A worked example: redesigning a minibinder against a putative metallopeptidase

The target is a putative metallopeptidase from Synergistes jonesii, and the sequence used may be one domain of it: MTNKSSEYDYKIISDGALSLANALVFKYGELRHINPGAIIFVENHASRDKKNKLAKITKISAKWRDILWQKGAPSYFYMIEFYHRSCKELSETQKTALLYRELRRIGPEGDVHEPDTSDWYDLIEKLGHKWSDPDSVCPDLLKEDLHK
The binder is a minibinder of 94 residues, and its starting sequence is: GREPEHPPTEKDFEISIKKVDEFFEIIEKKKGKGLTALKILVYFNEMVVDIKKLGAMSDKQLNAFSAEAIALIDRGKLTKEKLKKLVEKYLFNN

In silico complex, binder last:
């Protein structure tokens, strides 16, 4: 009732997430079918019970895109939401890796896919299985190459 | 945001127009195979990456270009002529 850190339960994240996504899409060839302009990025302040869940991607249906367009919204085909409580302790490089993981769920046909396991194999191989744990050291995927 | 690497040139425009032509060639080949707005968006995004590599547009220009084109894709109203006009608008409207 008291210590709400955000005016909104689902806070639209400005500029930074879009800029980061654009950089990842430009760098990584497996992401080049993704336009971050078709994605709305949201911080989820509503969830209290899932400390291990970091993010979620949802496809926005044609029905909702049509309704939202009438209300003046851009045509968003996807929503990526980051769970604020889970992501609060992550470093900037860990947030970059998290965004890469969520973008990667958008397949080359545009459908949303689950990773090979609970995570992408090459992400685990490069960064370690526990890369998203708060005290892990996580390389900057914009400076280092995930695939080398 | 990323800034342009150089001012736009007529060569940048010619290359971008060629990428638009290539995008629509792909779309035409897929016609009649359940080509949805989402599928068109996928091929469009690959074109945008190729245009971005030219270095003549800022992130702000590319985002605005994308937003207009994506809306047309979503509404089923994107044409080759409209996309070429958008390229010209955002490439030279720095």
């Amino acid at each position: 009732m008291t210590n709400k850190s955000s005016e909104y339960d689902y806070k639209i994240i400005s500029d930074g997430a879009l800029s980061l996504a654009n950089a990842l899409v430009f760098k990584y060839g497996e992401l080049r079918h993704i336009n971050p302009g078709a994605i709305i990025f949201v911080e989820n302040h509503a969830s209290r019970d899932k400390k291990n869940k970091l993010a979620k991607i949802t496809k926005i249906s044609a029905k909702w895109r049509d309704i939202l367009w009438q209300k003046g919204a851009p045509s968003y085909f996807y929503m990526i939401e980051f769970y604020h409580r889970s992501c609060k302790e992550l470093s900037e490089t860990q947030k970059t890796a998290l965004l890469y993981r969520e973008l990667r769920r958008i397949g080359p046909e545009g459908d949303v896919h689950e990773p090979d396991t609970s995570d992408w194999y090459d992400l685990i191989e490069k960064l370690g299985h526990k890369w998203s744990d708060p005290d892990s050291v996580c390389p900057d995927l914009l400076k280092e190459d995930l695939h080398k | 945001g990323r800034e342009p690497e150089h001012p736009p040139t007529e060569k940048d425009f010619e290359i971008s127009i060629k990428k638009v032509d290539e995008f629509f060639e792909i779309i035409e080949k897929k016609k009649g195979k359940g080509l949805t707005a989402l599928k068109i968006l996928v091929y469009f995004n690959e074109m945008v990456v190729d245009i971005k590599k030219l270095g003549a547009m800022s992130d702000k220009q590319l985002n605005a270009f994308s937003a207009e084109a994506i809306a047309l894709i979503d509404r089923g109203k994107l044409t080759k002529e409209k996309l070429k006009k958008l390229v010209e608008k955002y490439l030279f409207n720095n």

The structures here are computed, and so are the outcomes: each effect was worked out by comparing interface scores from a structure prediction model, and nothing was measured. Whether any of these designs really binds is unknown.

In the starting model, the binder lays its second and third helices against the target. From helix 2, A37, L38 and L41 covered the target's F77, with L41 also against A38 and L38 against Y78 and G110. Further along, N45 sat among H33, I34 and N35 and hydrogen-bonded to the backbone of H33. E46 and D50 lay by the positively charged R32, and K52 and K53 lay against F26. From helix 3, N63 and S66 hydrogen-bonded to N22 and N35, I70 filled a space lined by N35, G37, A38 and F77, D74 paired with R65, and R75 paired with D66 beside W69. The target therefore offers a greasy center around F77, with charged residues around it. Each mutant below was built on the best design so far, called the reference, which at the outset was the starting design.

One mutant combined K to Y at position 53 with D to L at position 74. K53 lay against the target's F26 but close to R32, which has the same charge. D74 formed a salt bridge with R65, hydrogen-bonded to S75 and touched F77. As far as binding the target goes, the pair was predicted to be strongly detrimental, and the reference stayed. The model could not place either new side chain reliably. Leucine cannot pair with R65, which may be part of the reason, though the two changes were not separated.

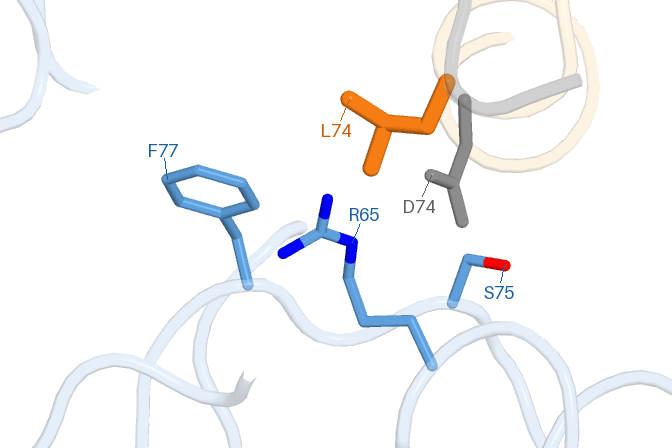
Close-up of D74L with the target's R65, S75 and F77; the old side chain is gray, the new one orange and the target's residues blue. These views use one predicted model apiece and draw its polar contacts as dashes; a bond that most other predictions lack is treated as absent in the text.

The next mutant carried L to N at position 41, where leucine packed against the target's A38 and F77, and D to K at position 74, the partner of R65. The binder bearing both changes was predicted to fall far behind the reference, which was kept. Neither new residue had a dependable position. A likely reason is charge: lysine at 74 would face R65 with a like charge, while asparagine at 41 is a polar group offered to a greasy surface.

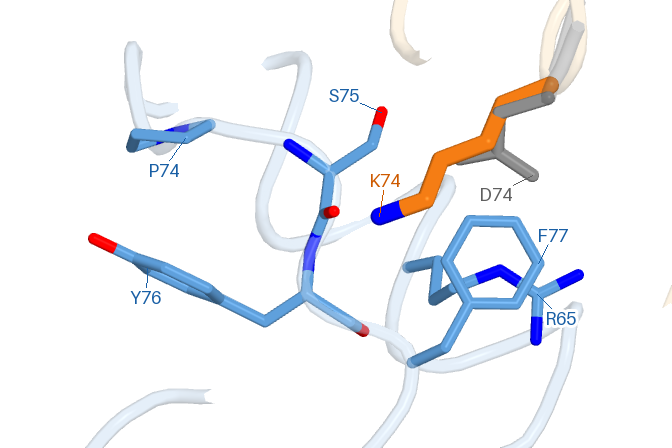
Close-up of D74K, laid onto the earlier design's pose, with the target's R65, P74, S75, Y76 and F77.

Three changes came together next: N to H at position 45, D to W at position 74 and R to V at position 75. N45 bonded to the backbone of the target's H33, D74 paired with R65, and R75 paired with D66 while lying on W69. N45H, D74W and R75V in the binder were together predicted to weaken binding to the target greatly, so the reference was unchanged. No trustworthy contacts emerged for the new residues. Two of the changes removed charges that had opposite partners on the target, which probably contributed.

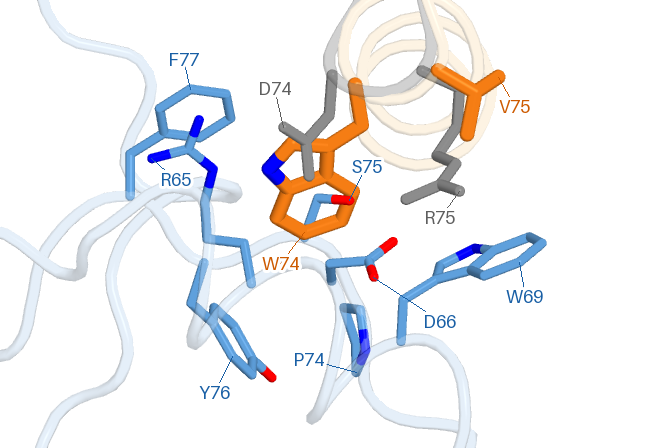
Close-up of D74W and R75V, laid onto the earlier design's pose, with the target's R65, D66, W69, P74, S75, Y76 and F77.

Another mutant paired V to I at position 48, which only grazed the target's N35, with K to E at position 53, the lysine lying on F26. As far as binding the target goes, this pair was predicted to be detrimental, and the reference stood. I48 grazed N35 just as valine had, but E53 held no lasting contact. Nearby, E46 lost its backbone hydrogen bond to R32 and its contact with H33. The loss of the lysine's contact with F26 is the plainest candidate for the cause.

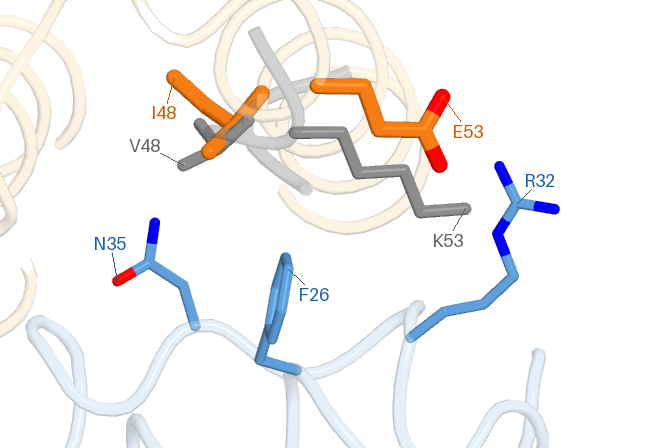
Close-up of K53E and V48I with the target's F26, R32 and N35.

The following mutant changed V to S at position 42, I to H at position 70 and D to F at position 74. V42 lightly touched the target's H33, P108, E109 and G110; I70 packed against N35, G37, A38 and F77; D74 held R65. The binder bearing these changes was predicted to do far worse than the reference, which was retained. The model gave no reliable placement for any of them. Histidine is more polar than isoleucine and suits a greasy pocket less well, a reasonable but unisolated explanation.

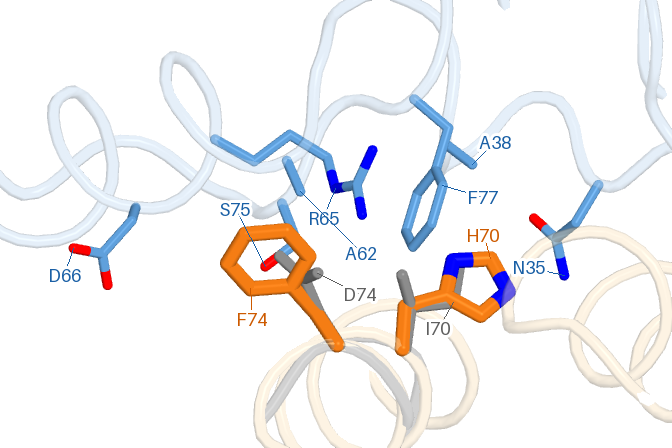
Close-up of I70H and D74F, laid onto the earlier design's pose, with the target's N35, A38, A62, R65, D66, S75 and F77.

Next came L to W at position 38, E to D at position 46 and D to L at position 74. L38 packed on the target's F77, Y78 and G110, E46 lay on R32 and H33 with its backbone bonded to R32, and D74 paired with R65. L38W, E46D and D74L in the binder were predicted to weaken binding to the target severely, and the reference did not change. Again the new side chains had no clear positions. Tryptophan is much bulkier than leucine and may not have fitted, but the contacts cannot settle which change mattered most.

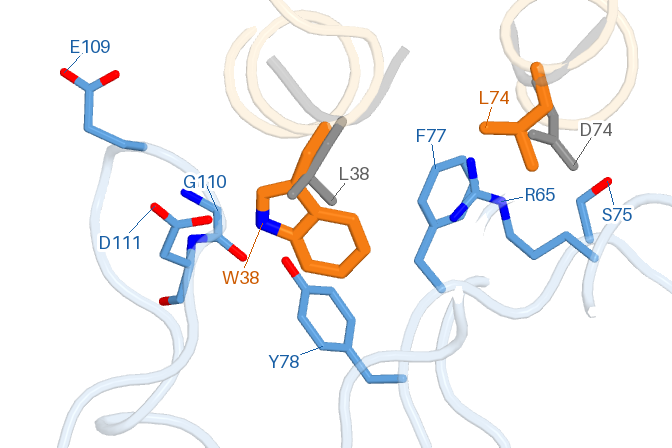
Close-up of L38W and D74L, laid onto the earlier design's pose, with the target's R65, S75, F77, Y78, E109, G110 and D111.

A further mutant joined K to E at position 53, again replacing the lysine on F26, to I to F at position 70, replacing the isoleucine among N35, G37, A38 and F77. As far as binding the target goes, the combination was predicted to be strongly detrimental, and the reference remained. Neither residue was placed with confidence. Phenylalanine is greasy too, but larger, so size may be the difficulty at 70.

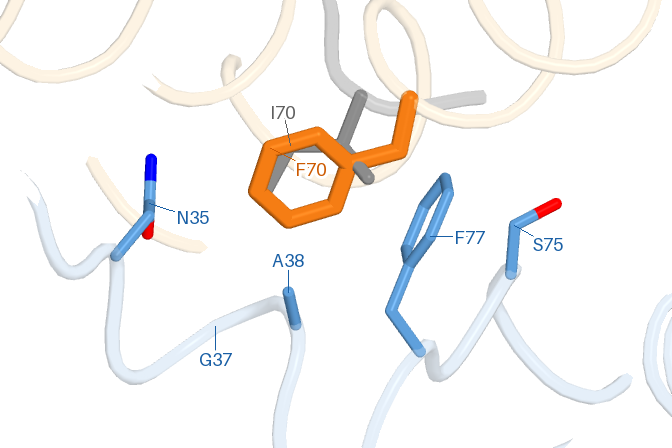
Close-up of I70F with the target's N35, G37, A38, S75 and F77.

Position 44 then went from F to W, and position 46 from E to H. F44 only skimmed the target's N35, whereas E46 lay on R32 and H33 and gave R32 a backbone hydrogen bond. The binder bearing F44W and E46H was predicted to underperform the reference, which was kept. W44 still only skimmed N35, and H46 still lay on R32 and H33, but the backbone bond was gone and I70 no longer touched N35. Losing the negative charge beside R32 probably hurt.

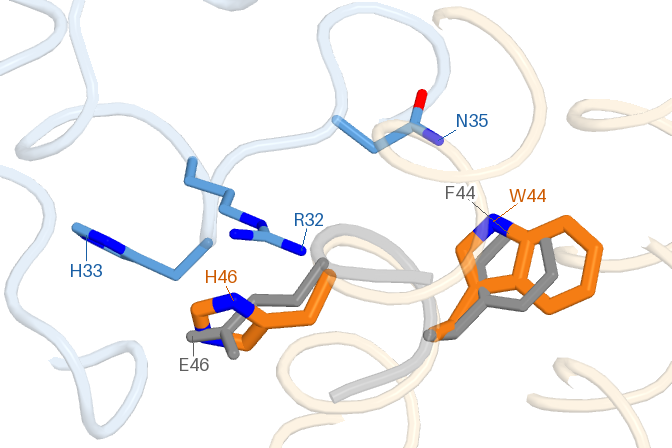
Close-up of E46H and F44W with the target's R32, H33 and N35.

The next mutant changed G to S at position 1, a loop residue without a stable contact, and A to P at position 71, a helix 3 residue that just reached the target's S75. G1S with A71P in the binder was predicted to strengthen binding to the target, and this mutant became the reference. P71 now packed on W69, S1 lightly met S19, and the backbone bond from E46 to R32 was lost. The nonpolar proline against the aromatic W69 is the likelier source of the gain, though the two changes were not tested apart.

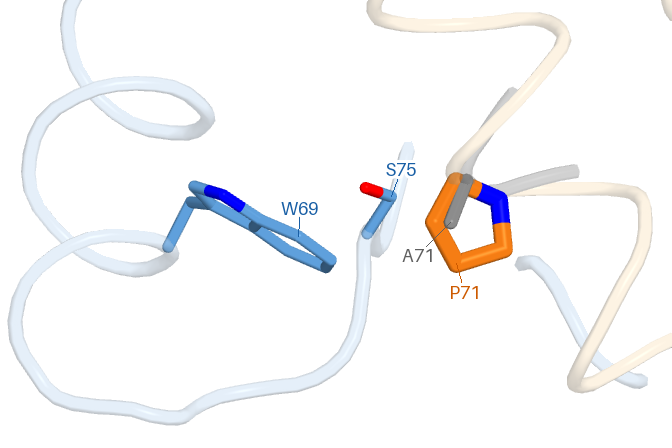
Close-up of A71P with the target's W69 and S75.

On this new reference, L to E at position 38, E to Y at position 46 and D to A at position 74 were combined. L38 covered the target's F77, Y78 and G110, E46 lay by R32 and H33, and D74 paired with R65. As far as binding the target goes, the trio was predicted to be detrimental, and the reference held. E38 formed a salt bridge with R65 and packed on K59, F77 and G110; Y46 kept its contacts with R32 and H33; A74 touched only F77. Elsewhere, K53 left F26 and I70 exchanged N35 for S75. Tyrosine gives R32 no negative charge, a possible cause, but the three effects remain mixed.

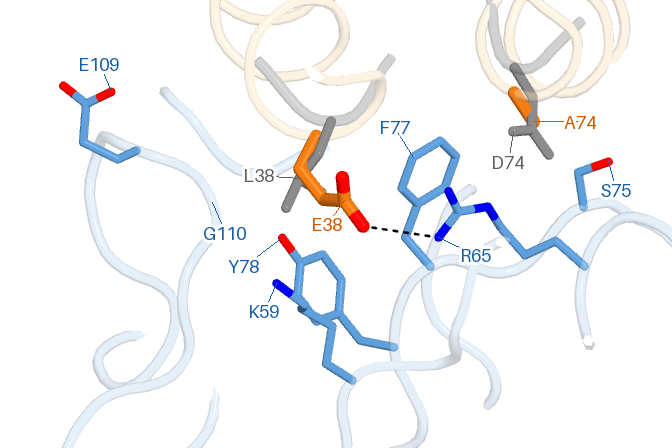
Close-up of L38E and D74A with the target's K59, R65, S75, F77, Y78, E109 and G110.

K to Y at position 39, K to M at position 52 and S to L at position 66 followed. K39 lay at the edge of the target's E109, K52 packed on F26, and S66 hydrogen-bonded to N35. The binder bearing all three was predicted to trail the reference by a wide margin, so nothing was carried forward. The model left the new residues without dependable contacts. Leucine cannot make the side-chain hydrogen bond that serine made to N35, which may account for part of the loss.

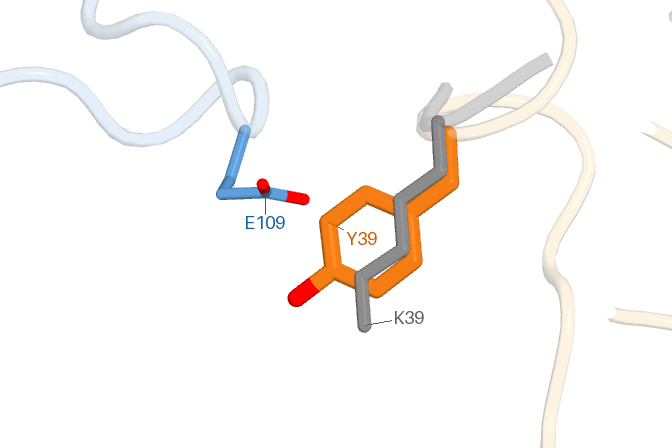
Close-up of K39Y with the target's E109.

The mutant after that combined E to Q at position 10, which is away from the target, L to E at position 38, over F77, Y78 and G110, and S to N at position 66, bonded to N35. E10Q, L38E and S66N in the binder were together predicted to strengthen binding to the target, and the mutant became the reference. E38 made salt bridges with both K59 and R65 while still packing on F77, and N66 kept the bond to N35. K39 gained a salt bridge with E109, and the backbone of E46 bonded to R32 again. A negative charge between two positive ones is the most natural explanation.

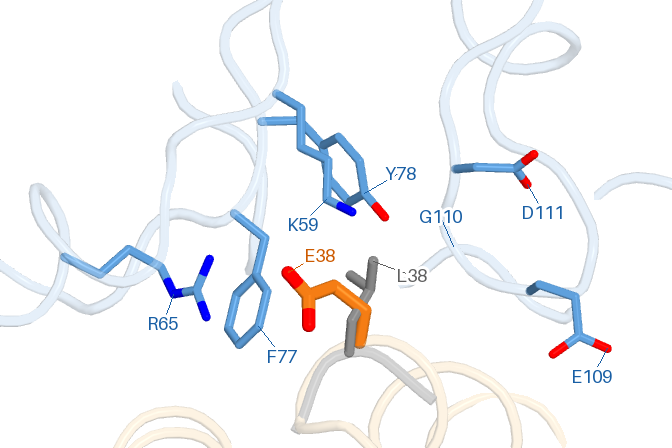
Close-up of L38E with the target's K59, R65, F77, Y78, E109, G110 and D111.

E to R at position 46, N to Q at position 66 and D to T at position 74 were then introduced. These residues respectively lay by the target's R32 and H33, bonded to N35, and paired with R65. As far as binding the target goes, the set was predicted to be strongly detrimental, and the reference stayed. None of the three settled into a reliable position. Arginine at 46 would put like charge beside R32, a probable contributor.

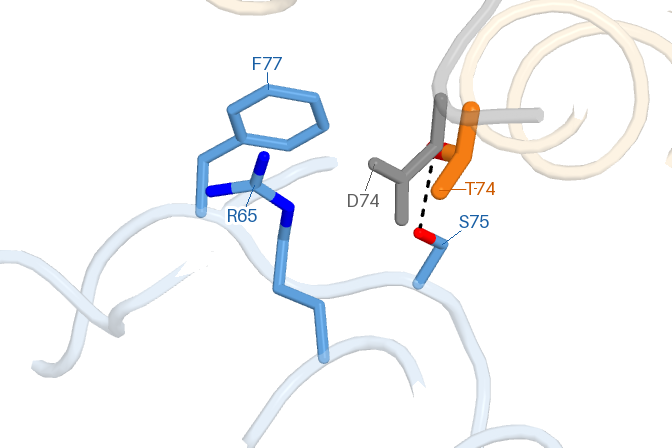
Close-up of D74T with the target's R65, S75 and F77.

Another mutant took F to M at position 24 and L to S at position 62, neither in lasting contact with the target, along with D to A at position 74, which still paired with R65 and bonded to S75. The binder bearing these changes was predicted to outperform the reference and replaced it. M24 and S62 still made no steady contact, and A74 kept only F77. However, L41 now reached A38, I70 reached S75, and the side chain of K53 bonded to the backbone of F26. E38 already paired with R65, so the charge at 74 may have become dispensable; the contacts do not show what the other two changes did.

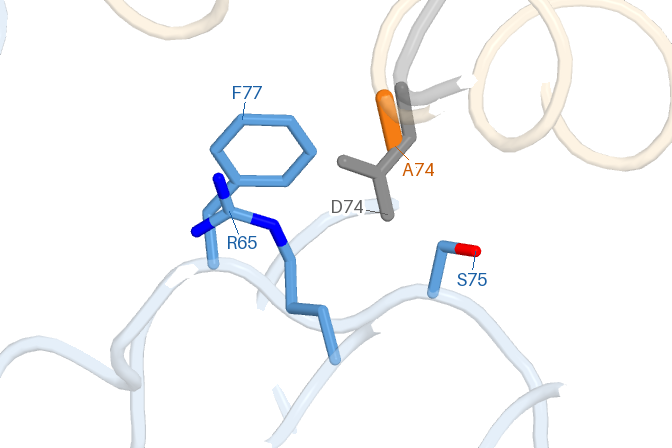
Close-up of D74A with the target's R65, S75 and F77.

Next, E to N at position 38, K to Y at position 39 and P to Y at position 71 were made together. E38 bridged the target's K59 and R65, K39 paired with E109, and P71 packed on W69 and S75. E38N, K39Y and P71Y in the binder were predicted to weaken binding to the target, and the reference was kept. N38 hydrogen-bonded to Y78 and stayed on F77, but Y39 had no stable contact and Y71 kept only W69. The loss of charged pairs at 38 and 39 is the likely reason.

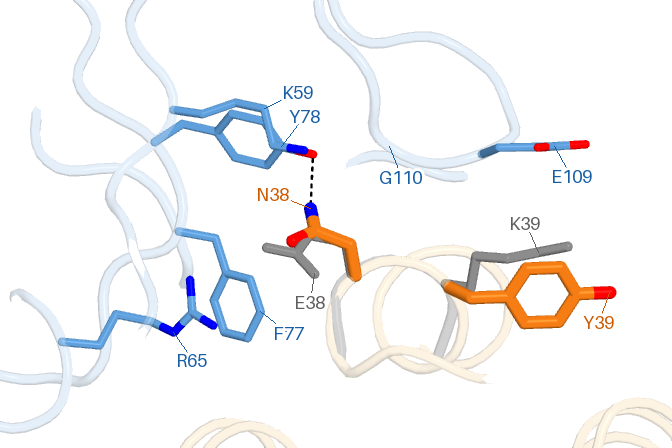
Close-up of E38N and K39Y with the target's K59, R65, F77, Y78, E109 and G110.

Three milder changes, each keeping its charge, came next: E to D at position 38, K to R at position 39 and R to K at position 75. The old residues paired with K59 and R65, with E109, and with D66, and each also packed on the target. As far as binding the target goes, the trio was predicted to be detrimental, and the reference stood. D38 kept K59 but lost R65 and F77; R39 kept E109 and K75 kept D66, but both lost their packing. Aspartate is shorter than glutamate, which suggests that reach matters as well as charge.

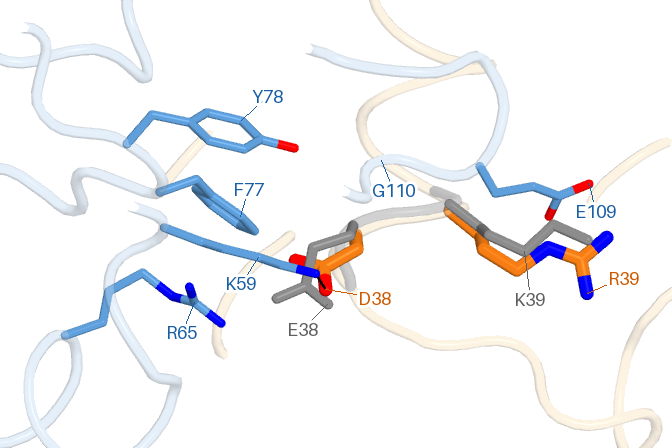
Close-up of E38D and K39R with the target's K59, R65, F77, Y78, E109 and G110.

A mutant with L to K at position 41, N to P at position 66 and P to V at position 71 was also modelled. L41 packed on the target's N35, A38 and F77, N66 bonded to N35, and P71 lay on W69 and S75. The binder bearing them was predicted to fall far short of the reference, which was not replaced. The new side chains had no dependable placement. A charged lysine suits the greasy surface at F77 poorly, and that probably played a part.

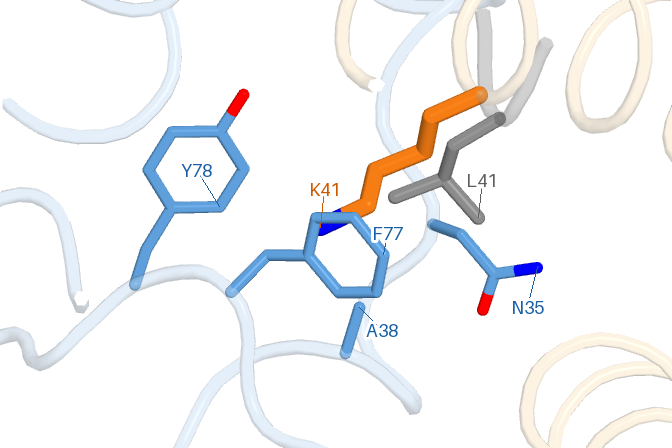
Close-up of L41K, laid onto the earlier design's pose, with the target's N35, A38, F77 and Y78.

The best design overall was therefore the mutant that added F24M, L62S and D74A to the earlier gains. It was predicted to be far better than the starting design, with a confidently modelled interface, and its sequence is: SREPEHPPTQKDFEISIKKVDEFMEIIEKKKGKGLTAEKILVYFNEMVVDIKKLGAMSDKQSNAFNAEAIPLIARGKLTKEKLKKLVEKYLFNN

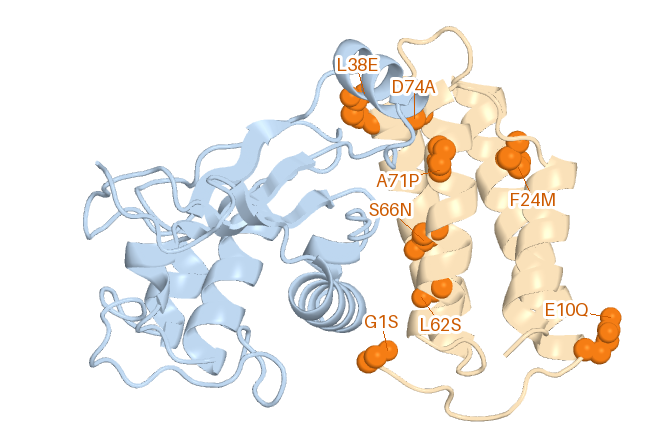
The whole final complex, with the target in pale blue, the binder in pale orange and the side chains that differ from the start as orange spheres.

What does this target want from a binder? The predictions favor a greasy center: leucine at 41 and isoleucine at 70, against A38 and F77. Polar or charged replacements at 41, and histidine or the larger phenylalanine at 70, appeared only in mutants that fared far worse. Around that center, they favor matched charges. Glutamate at 38 can reach K59 and R65 together, and tryptophan, asparagine and the shorter aspartate all came in losing sets; glutamate itself also lost once, alongside E46Y and D74A. Lysine at 39 suits E109, arginine at 75 suits D66 and W69, and glutamate at 46 suits R32, since every replacement tried at these positions came in a mutant that fell behind.

Asparagine at 45 and a small polar residue at 66, serine or asparagine, keep hydrogen bonds near N35, and lysine at 53 keeps F26 covered. Proline at 71 seems to suit W69 better than the tyrosine or valine tried there. At 74, alanine was favored once E38 held R65, though it also appeared in a losing set; leucine, lysine, tryptophan, phenylalanine and threonine appeared only in sets that did far worse. The things to avoid are like charges facing R32 or R65, polar groups against F77, and bulk where the fit is close. Because nearly every change was tested in company, these are leanings drawn from predictions, not proven rules.